The target was a DUF2188 domain-containing protein from an unclassified Rhodanobacter, possibly a single domain of a longer chain. Its site combined one face of a helix with neighbouring strands, and the binder was a 119-residue nanobody. All structures and effects on binding described here were computed by a prediction model, and none was measured in a laboratory.

Target sequence: MSVVFTIKEESNGLWGVYRDCELLIKQLTAAAAIKDGRELARLIHGQSGEAVTVALETPYSSILLARYAKPAPMLKLVAA

Starting nanobody: QVKLQESGGGLVQPGESLTLSCAVSVRNAIILGEGWYRQAPGKQREMVASITLGGSTNYLDSVKGRFTVSRDNTKNTVKLQMNSLKPEDTAIYYCNADLLSPATLGDYWGQGTQVTVSS

This is the structural model for those sequences.
């Protein structure tokens, strides 16, 4: 399972950090939202070991900012 | 469990300084942001200062330049330095924290500390 954090501009020109549809950190500049979103993703990945991504969303596209991969399972070593 | 405890309030003269501290005790959660709110008698609670996970700060316009919020991540302590205090700053000051646990996002408050600036 992977966790996705999204950085989006809210109304009035301020930015927020979301998980799914839930706003977690609000009223940020774009630079602050990127910084906070990347730090949060790093902390969550370190705590859970789950794959985590952070994306900047614009009206037209989604830009990957960071990806933390899940460790490879040991079962691949025995499948030969 | 989550516990927020304020300290540092008191009675001061106009123009003096106080430093408020908030000790935040948490387990299995990430502090997304912390802040200070105040409430004077008969008024609504208002945000005074906030600081995010990444260190971004925000201030009530009337305290900008006089108050400074800071955080010590090694001690999970947030502080509010209040300089050039005015009678209008008299209020109960509350520490607030937004916490993210694996299951929930929670908003937590301390019990409050009184700051009185004599007129």
């Amino acid at each position: 399972m992977s966790v996705v954090f999204t950085i989006k501009e809210e109304s009035n020109g301020l930015w927020g950090v979301y998980r799914d549809c839930e706003l977690l950190i609000k009223q940020l500049t774009a630079a602050a939202a990127i910084k906070d979103g990347r730090e949060l993703a790093r902390l969550i990945h370190g705590q859970s070991g789950e794959a985590v991504t952070v994306a900047l969303e614009t009206p037209y596209s989604s830009i990957l900012l960071a990806r933390y991969a899940k460790p490879a399972p040991m079962l691949k070593l025995v499948a030969a | 469990q989550v516990k927020l405890q304020e300290s540092g309030g008191g009675l001061v003269q106009p123009g003096e300084s106080l430093t408020l501290s908030c000790a935040v005790s948490v387990r299995n959660a990430i502090i997304l942001g912390e802040g200070w709110y105040r409430q004077a008698p008969g008024k609504q609670r208002e945000m005074v200062a906030s600081i995010t996970l990444g260190g971004s700060t925000n201030y009530l316009d009337s305290v900008k330049g006089r108050f400074t919020v800071s955080r010590d991540n090694t001690k999970n302590t947030v502080k509010l330095q209040m300089n050039s205090l005015k009678p209008e700053d008299t209020a109960i000051y509350y520490c607030n924290a937004d916490l993210l646990s694996p299951a929930t996002l929670g908003d937590y408050w301390g019990q409050g500390t009184q700051v009185t600036v004599s007129s």

Numbering runs sequentially along each chain, without an antibody scheme. Initially, the nanobody's CDR1 loop lay against target Leu24, Ile25, Leu40, Leu43 and Ile44. CDR2 met mainly the helix, from Lys35 to Leu43, and CDR3 met strand residues Glu22 and Leu24. Every replacement was made in the nanobody, on the best design so far.

## Round 1

The replacements were Leu32 to Thr, Leu53 to Gln and Gly54 to Ala. Leu32 had rested on target Leu24, Ile25 and Leu40, and Leu53 on Glu39, Leu40 and Leu43. The Gly54 backbone had hydrogen-bonded to target Lys35 and Asp36.

The variant scored far below the start and could not be placed reliably on the target. Making both leucines polar probably weakened hydrophobic packing, though no single replacement could be blamed.

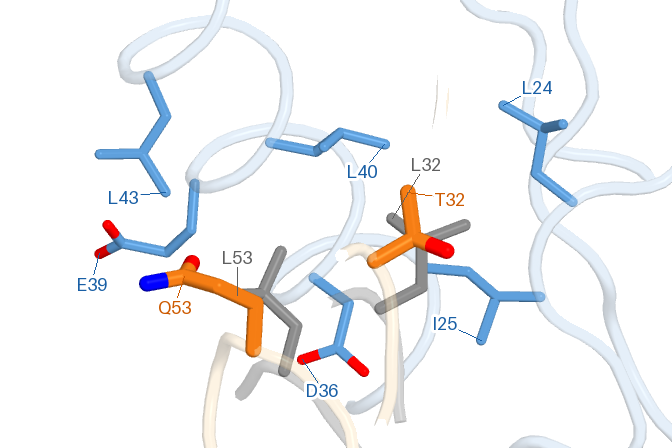
Leu53 to Gln and Leu32 to Thr near target Leu24, Ile25, Leu40 and Leu43, with old side chains gray, new ones orange and target residues blue. The close-ups each come from a single predicted structure, whose polar contacts are dashed; the text counts only contacts that most of the models share.

## Round 2

This round combined Gly54 to Phe, Asn58 to Arg and Leu105 to Val. Gly54 had offered only its backbone bonds, Asn58 had no stable contact, and Leu105 had lain against target Glu22 and Leu24.

Predicted affinity was higher, and all three were kept. In a shifted pose, Phe54 covered target Asp36, Glu39 and Leu40 while retaining the backbone bond to Lys35. Arg58 reached target Leu14 and bonded to the Gln27 backbone, and Val105 kept the leucine's partners. Nanobody Ser56 gained a hydrogen bond to target Asp36, and Asp98 a salt bridge to target Lys26, while Ile30 and Leu53 lost some helix contacts. The ring and the new polar bonds plausibly outweighed those losses.

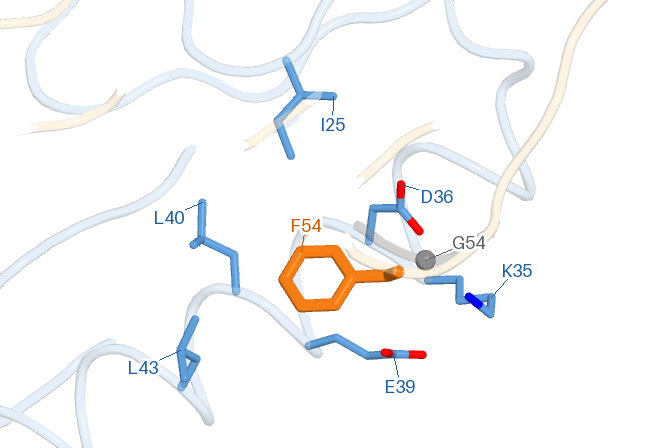
Gly54 to Phe beside target Lys35, Asp36, Glu39 and Leu40.

## Round 3

Asp107 to Glu lengthened a CDR3 side chain that formed a salt bridge with target Lys26.

The replacement was predicted to boost binding and was carried forward. The bridge persisted, and nanobody Thr104 and the Val105 backbone gained hydrogen bonds to target Glu22. The extra reach may have let the loop settle against the strand without giving up the lysine.

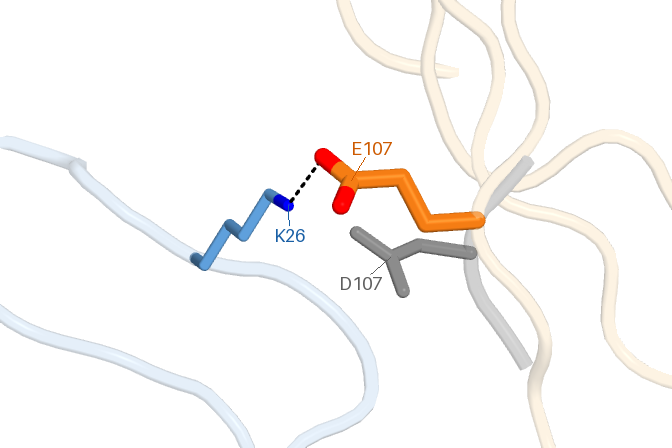
Asp107 to Glu beside target Lys26.

## Round 4

Phe54 to Tyr was tested with Ala103 to His and Thr104 to Tyr. Phe54 had contacted target Ile25, Lys35, Asp36, Glu39 and Leu40. Ala103 had no lasting partner, and Thr104 had bonded to target Glu22.

Predicted affinity was far lower, and no dependable pose emerged. Adjacent rings in CDR3 may have crowded the strand near Glu22, but the effects could not be separated.

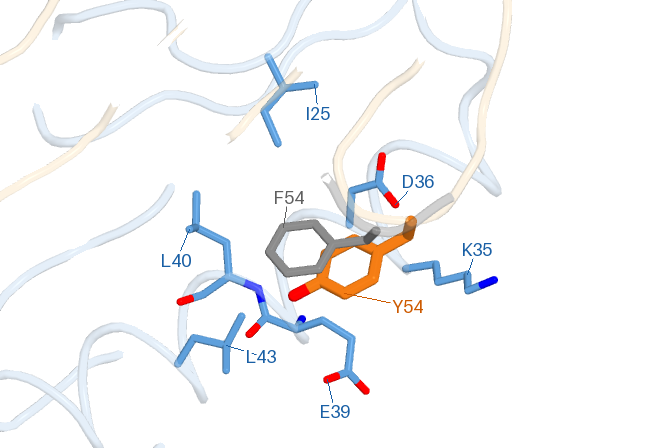
Phe54 to Tyr near target Ile25, Lys35, Asp36, Glu39 and Leu40.

## Round 5

The replacements were Leu32 to Ile, Thr52 to Ala and Val105 to Arg. Leu32 had touched target Leu24, Thr52 had met Ile25 and bonded to Asp36, and Val105 had engaged Glu22 and Leu24.

This combination scored far below the best design so far, leaving its position uncertain. Alanine lacks a hydroxyl for Asp36, and arginine put a charge where valine had met a leucine. Either could have contributed.

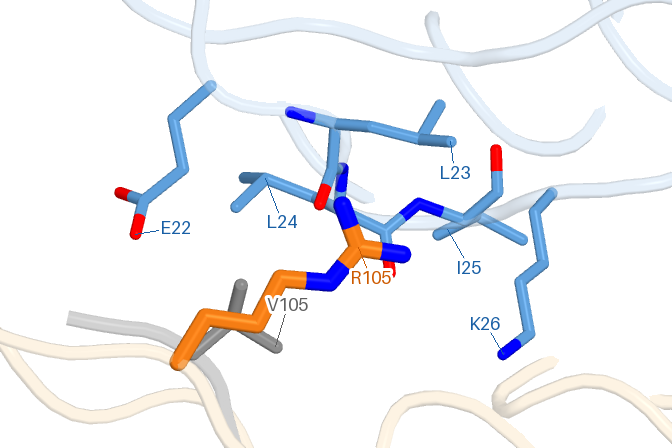
Val105 to Arg, overlaid on the earlier design's pose, near target Glu22 and Leu24.

## Round 6

Ile30 to Gln, Phe54 to Arg and Val105 to Ile were made together. Ile30 had only grazed target Gln47, whereas Phe54 had covered the helix around Leu40 and Val105 had engaged Glu22 and Leu24.

The set was predicted to diminish binding greatly, and the model found no convincing arrangement. Despite the nearby target acids Asp36 and Glu39, arginine may have been a poor substitute for a flat, nonpolar ring, although it was not tested alone.

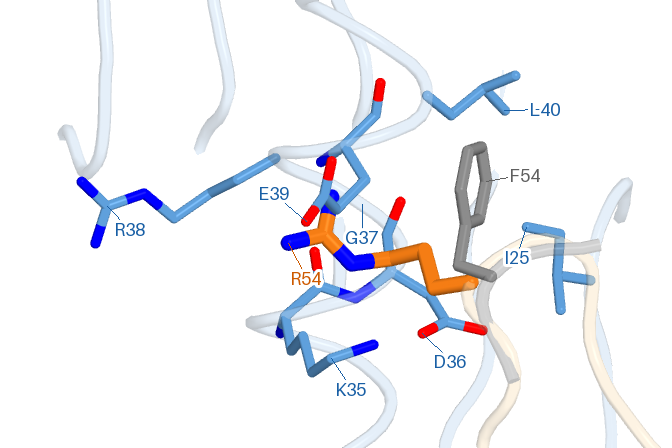
Phe54 to Arg, overlaid on the earlier design's pose, near target Asp36, Glu39 and Leu40.

## Round 7

Asp98 to Glu extended another CDR3 side chain that formed a salt bridge with target Lys26.

Predicted affinity was much lower. Glu98 lost the bridge and merely brushed target Leu23, Leu24 and Ile25. The added methylene apparently carried the charge toward hydrophobic residues, so the replacement that suited position 107 did not transfer here.

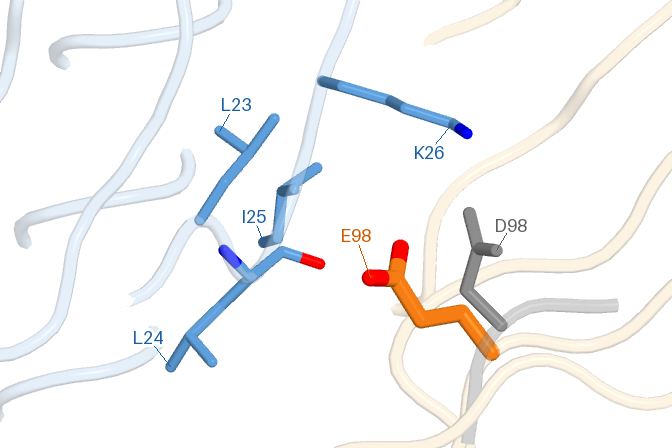
Asp98 to Glu beside target Leu23, Leu24, Ile25 and Lys26.

## Round 8

This round joined Leu32 to Tyr, Arg58 to Thr and Asp98 to Glu. The original residues had contacted target Leu24, Leu14 and the Gln27 backbone, and Lys26, respectively.

The variant scored far below the best design so far and had no well-defined pose. Glu98 could have sufficed, given round 7, so little was learned about the other replacements.

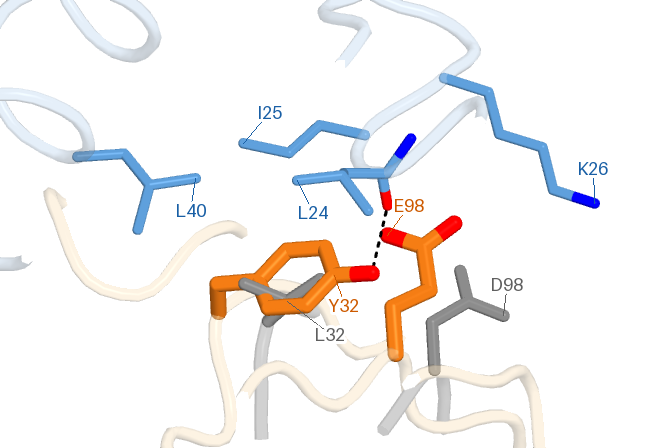
Leu32 to Tyr and Asp98 to Glu near target Leu24, Ile25, Lys26 and Leu40.

## Round 9

Gly33 to Thr added a side chain at a CDR1 position without a persistent target contact.

The variant scored above the best design so far and succeeded it. Thr33 touched target Ile25 only lightly. Nanobody Leu100 gained packing against target Leu24, while Thr52 and Phe54 drew away from Ile25. These exchanges did not clearly explain the gain, but a β-branched residue may have steadied the backbone.

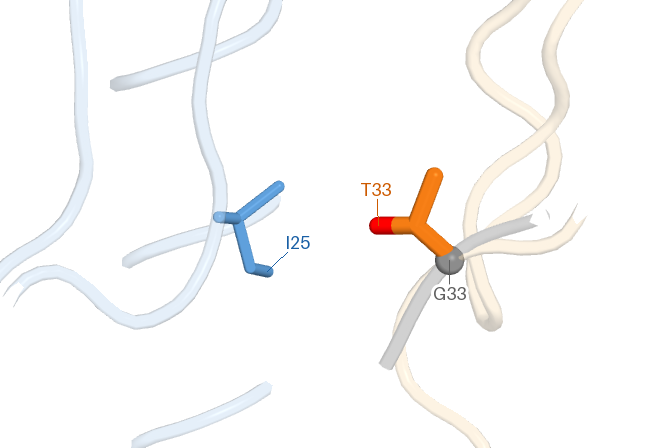
Gly33 to Thr beside target Ile25.

## Round 10

Thr104 to Ser removed a methyl group from a residue hydrogen-bonded to target Glu22.

Predicted affinity was essentially unchanged, and threonine stayed. Ser104 made only marginal contact with Glu22, suggesting that this bond contributed little.

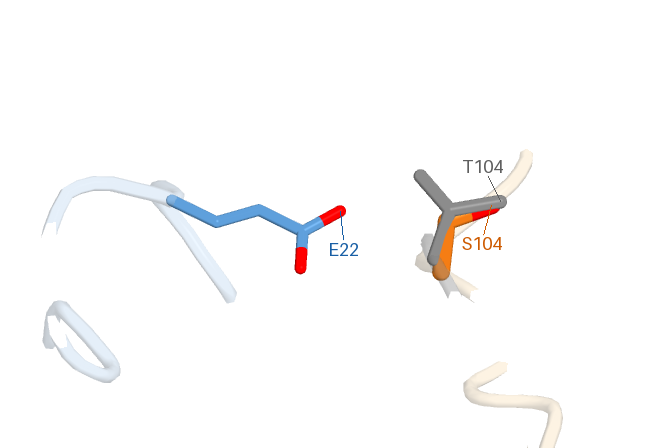
Thr104 to Ser beside target Glu22.

## Round 11

The replacements were Phe54 to Leu, Arg58 to His and Asp98 to Glu. Phe54 had covered target Asp36, Glu39 and Leu40, and Arg58 had engaged Leu14 and Gln27. Asp98 by then only skimmed target Lys26.

Together they were predicted to diminish binding sharply. Leu54 stayed on the helix but missed Leu40, while His58 and Glu98 made only faint contacts. Hydrogen bonds from nanobody Ser56, Thr104 and Val105 disappeared. Ile30 returned to target Leu40 and Ile44, which evidently did not compensate. Glu98 again confounded the interpretation.

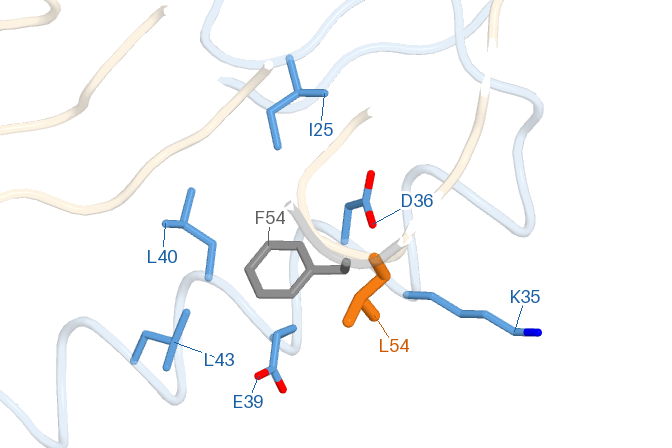
Phe54 to Leu beside target Lys35, Asp36, Glu39 and Leu40.

## Round 12

Glu34 to Met, Leu99 to Ile and Gly106 to Asn altered CDR1 and CDR3 residues that had no stable contact with the target.

Predicted affinity was higher, and the set was retained. The new residues also stayed clear of the target, so contacts offered no explanation. Better internal packing or loop support was possible, but no one replacement could be credited.

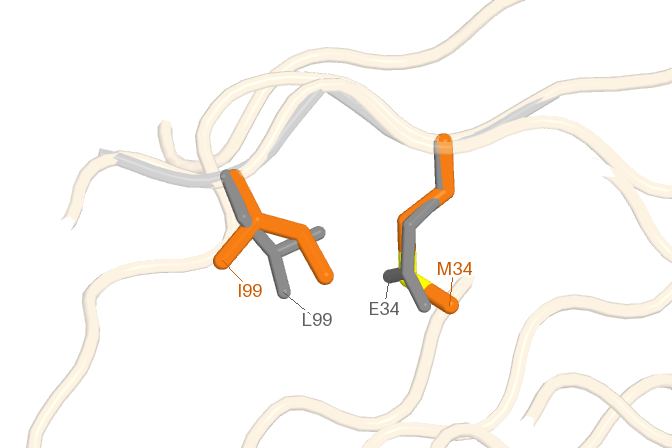
Glu34 to Met and Leu99 to Ile, with no target residue close enough to draw.

## Round 13

Phe54 to Gly, Arg58 to Asn and Asn106 to Gly restored starting residues. Phe54 had covered the target helix, Arg58 had bonded to the target Gln27 backbone, and Asn106 had no regular partner.

The variant scored far below the best design so far. Gly54 made only backbone bonds, Asn58 scarcely reached Gln27, and nanobody Ser56 lost target Asp36. Ile30 and Leu53 regained their early helix contacts. This partial reversal of round 2 suggested that Phe54 and Arg58 together supported the favored pose.

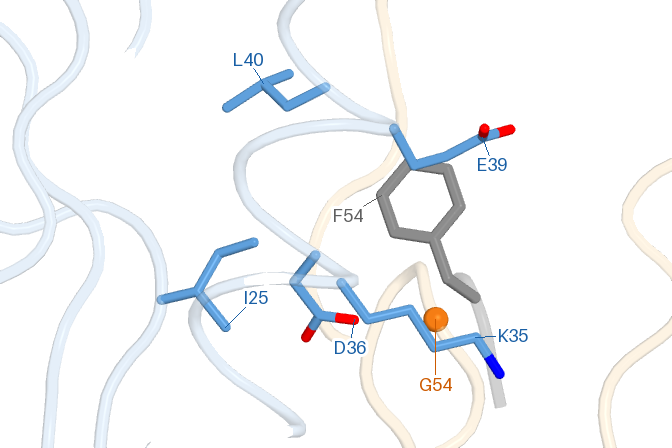
Phe54 to Gly beside target Lys35, Asp36, Glu39 and Leu40.

## Round 14

Thr52 to Tyr replaced a small CDR2 residue hydrogen-bonded to target Asp36.

Predicted affinity was far lower. Tyr52 lay against target Ile25 and Leu28 and bonded to the backbone of Lys26 and Gln27, but no longer to Asp36. The position appeared to need a compact hydroxyl-bearing residue more than additional contacts.

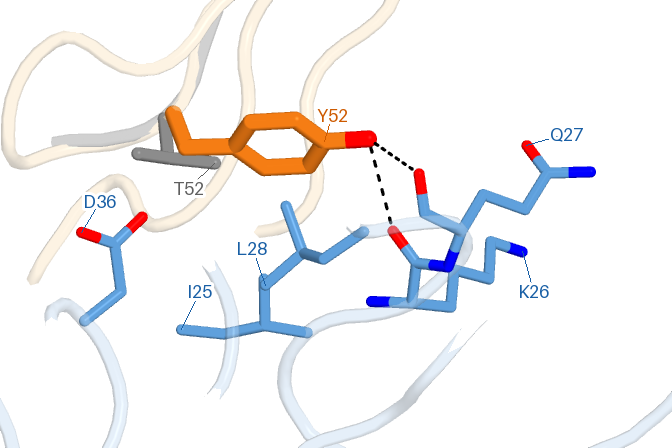
Thr52 to Tyr among target Ile25, Lys26, Gln27, Leu28 and Asp36.

## Round 15

This round combined Leu32 to Ile, Thr33 to Ser and Ala103 to Gly. Leu32 had bridged target Leu24 and Leu40, Thr33 had brushed Ile25, and Ala103 had grazed Arg19 and Glu22.

The combination was predicted to diminish binding. Ile32 traded Leu24 for Ile25, Ser33 lost contact, and Gly103 remained peripheral. Nanobody Val105 also stopped packing against target Glu22. Altered branching and more flexible loops may together have loosened the fit.

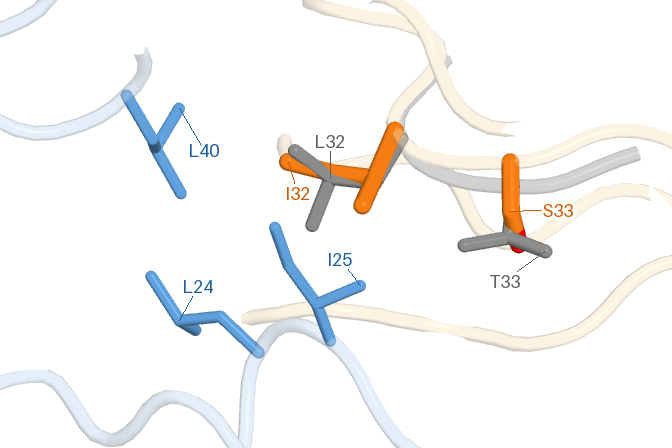
Leu32 to Ile and Thr33 to Ser near target Leu24, Ile25 and Leu40.

## Round 16

Phe54 to Tyr, now alone, added a hydroxyl to the ring covering target Asp36, Glu39 and Leu40.

It scored below the best design so far. Tyr54 met target Lys35, Asp36 and Glu39 but left Leu40, which nanobody Ile30 took up. Ser56 and Arg58 lost their hydrogen bonds to the target. The hydroxyl may have been costly to accommodate on this partly acidic, partly hydrophobic surface.

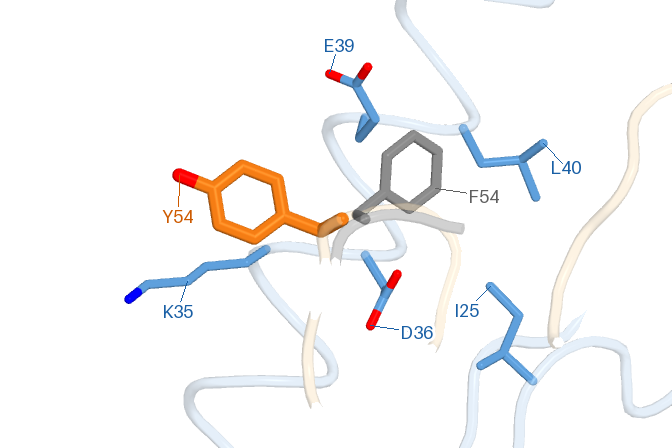
Phe54 to Tyr beside target Lys35, Asp36, Glu39 and Leu40.

## Round 17

Phe54 to Tyr was combined with Arg58 to Tyr and Asp98 to Asn. Phe54 had covered the target helix, Arg58 had bonded to the Gln27 backbone, and Asp98 had lightly touched Lys26.

Predicted affinity was lower. Tyr54 preserved the phenylalanine's contacts this time, so losing Leu40 was not a general explanation for tyrosine. Tyr58 lay against target Leu14 and Gln27 without the backbone bond, nanobody Met47 reached Gln27, and Asn98 had no stable partner. The added packing apparently did not offset the other changes.

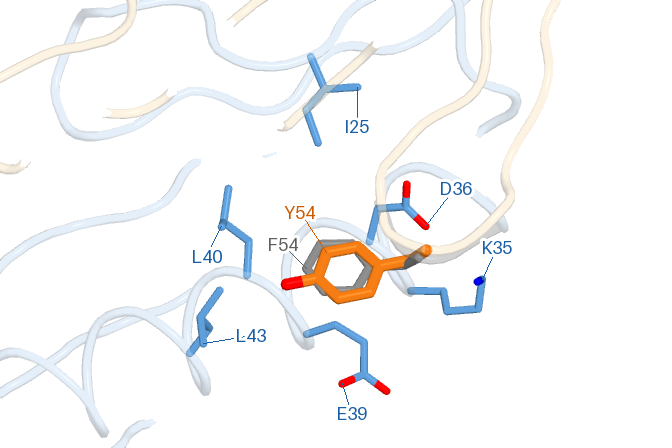
Phe54 to Tyr near target Lys35, Asp36, Glu39, Leu40 and Leu43.

## Overall result

The best design came from round 12. It scored far above the start, with a confidently modelled interface, and carried Thr33, Met34, Phe54, Arg58, Ile99, Val105, Asn106 and Glu107.

Final nanobody: QVKLQESGGGLVQPGESLTLSCAVSVRNAIILTMGWYRQAPGKQREMVASITLFGSTRYLDSVKGRFTVSRDNTKNTVKLQMNSLKPEDTAIYYCNADILSPATVNEYWGQGTQVTVSS

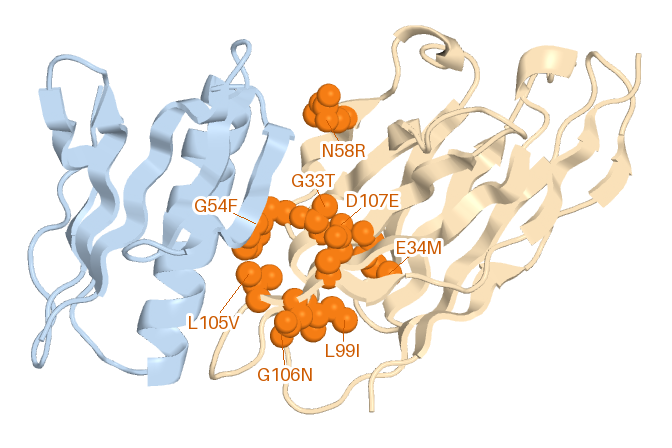
The final complex, with the target pale blue, the nanobody pale orange and side chains that differ from the start as orange spheres.

On the target helix, the predictions favored a nonpolar aromatic ring at nanobody position 54, covering Asp36, Glu39 and Leu40 while its backbone bonded to Lys35. Small hydroxyl residues, Thr52 and Ser56, served target Asp36, and the long Arg58 reached the backbone of target Gln27.

On the strands, they favored aliphatic side chains around target Leu24, supplied by Leu32, Leu100 and Val105, with the Val105 backbone bonding to target Glu22. Position 104 accepted threonine or serine. Single replacements supported threonine over glycine at 33, glutamate at 107 and the shorter aspartate at 98, although none of these was a main contact in the final model.

The predictions most clearly disfavored Tyr52, Tyr54 and Glu98. Polar residues in place of the interface leucines, and other substitutions at 54 and 58, also fared poorly, but only in combinations, so the evidence against them was weaker.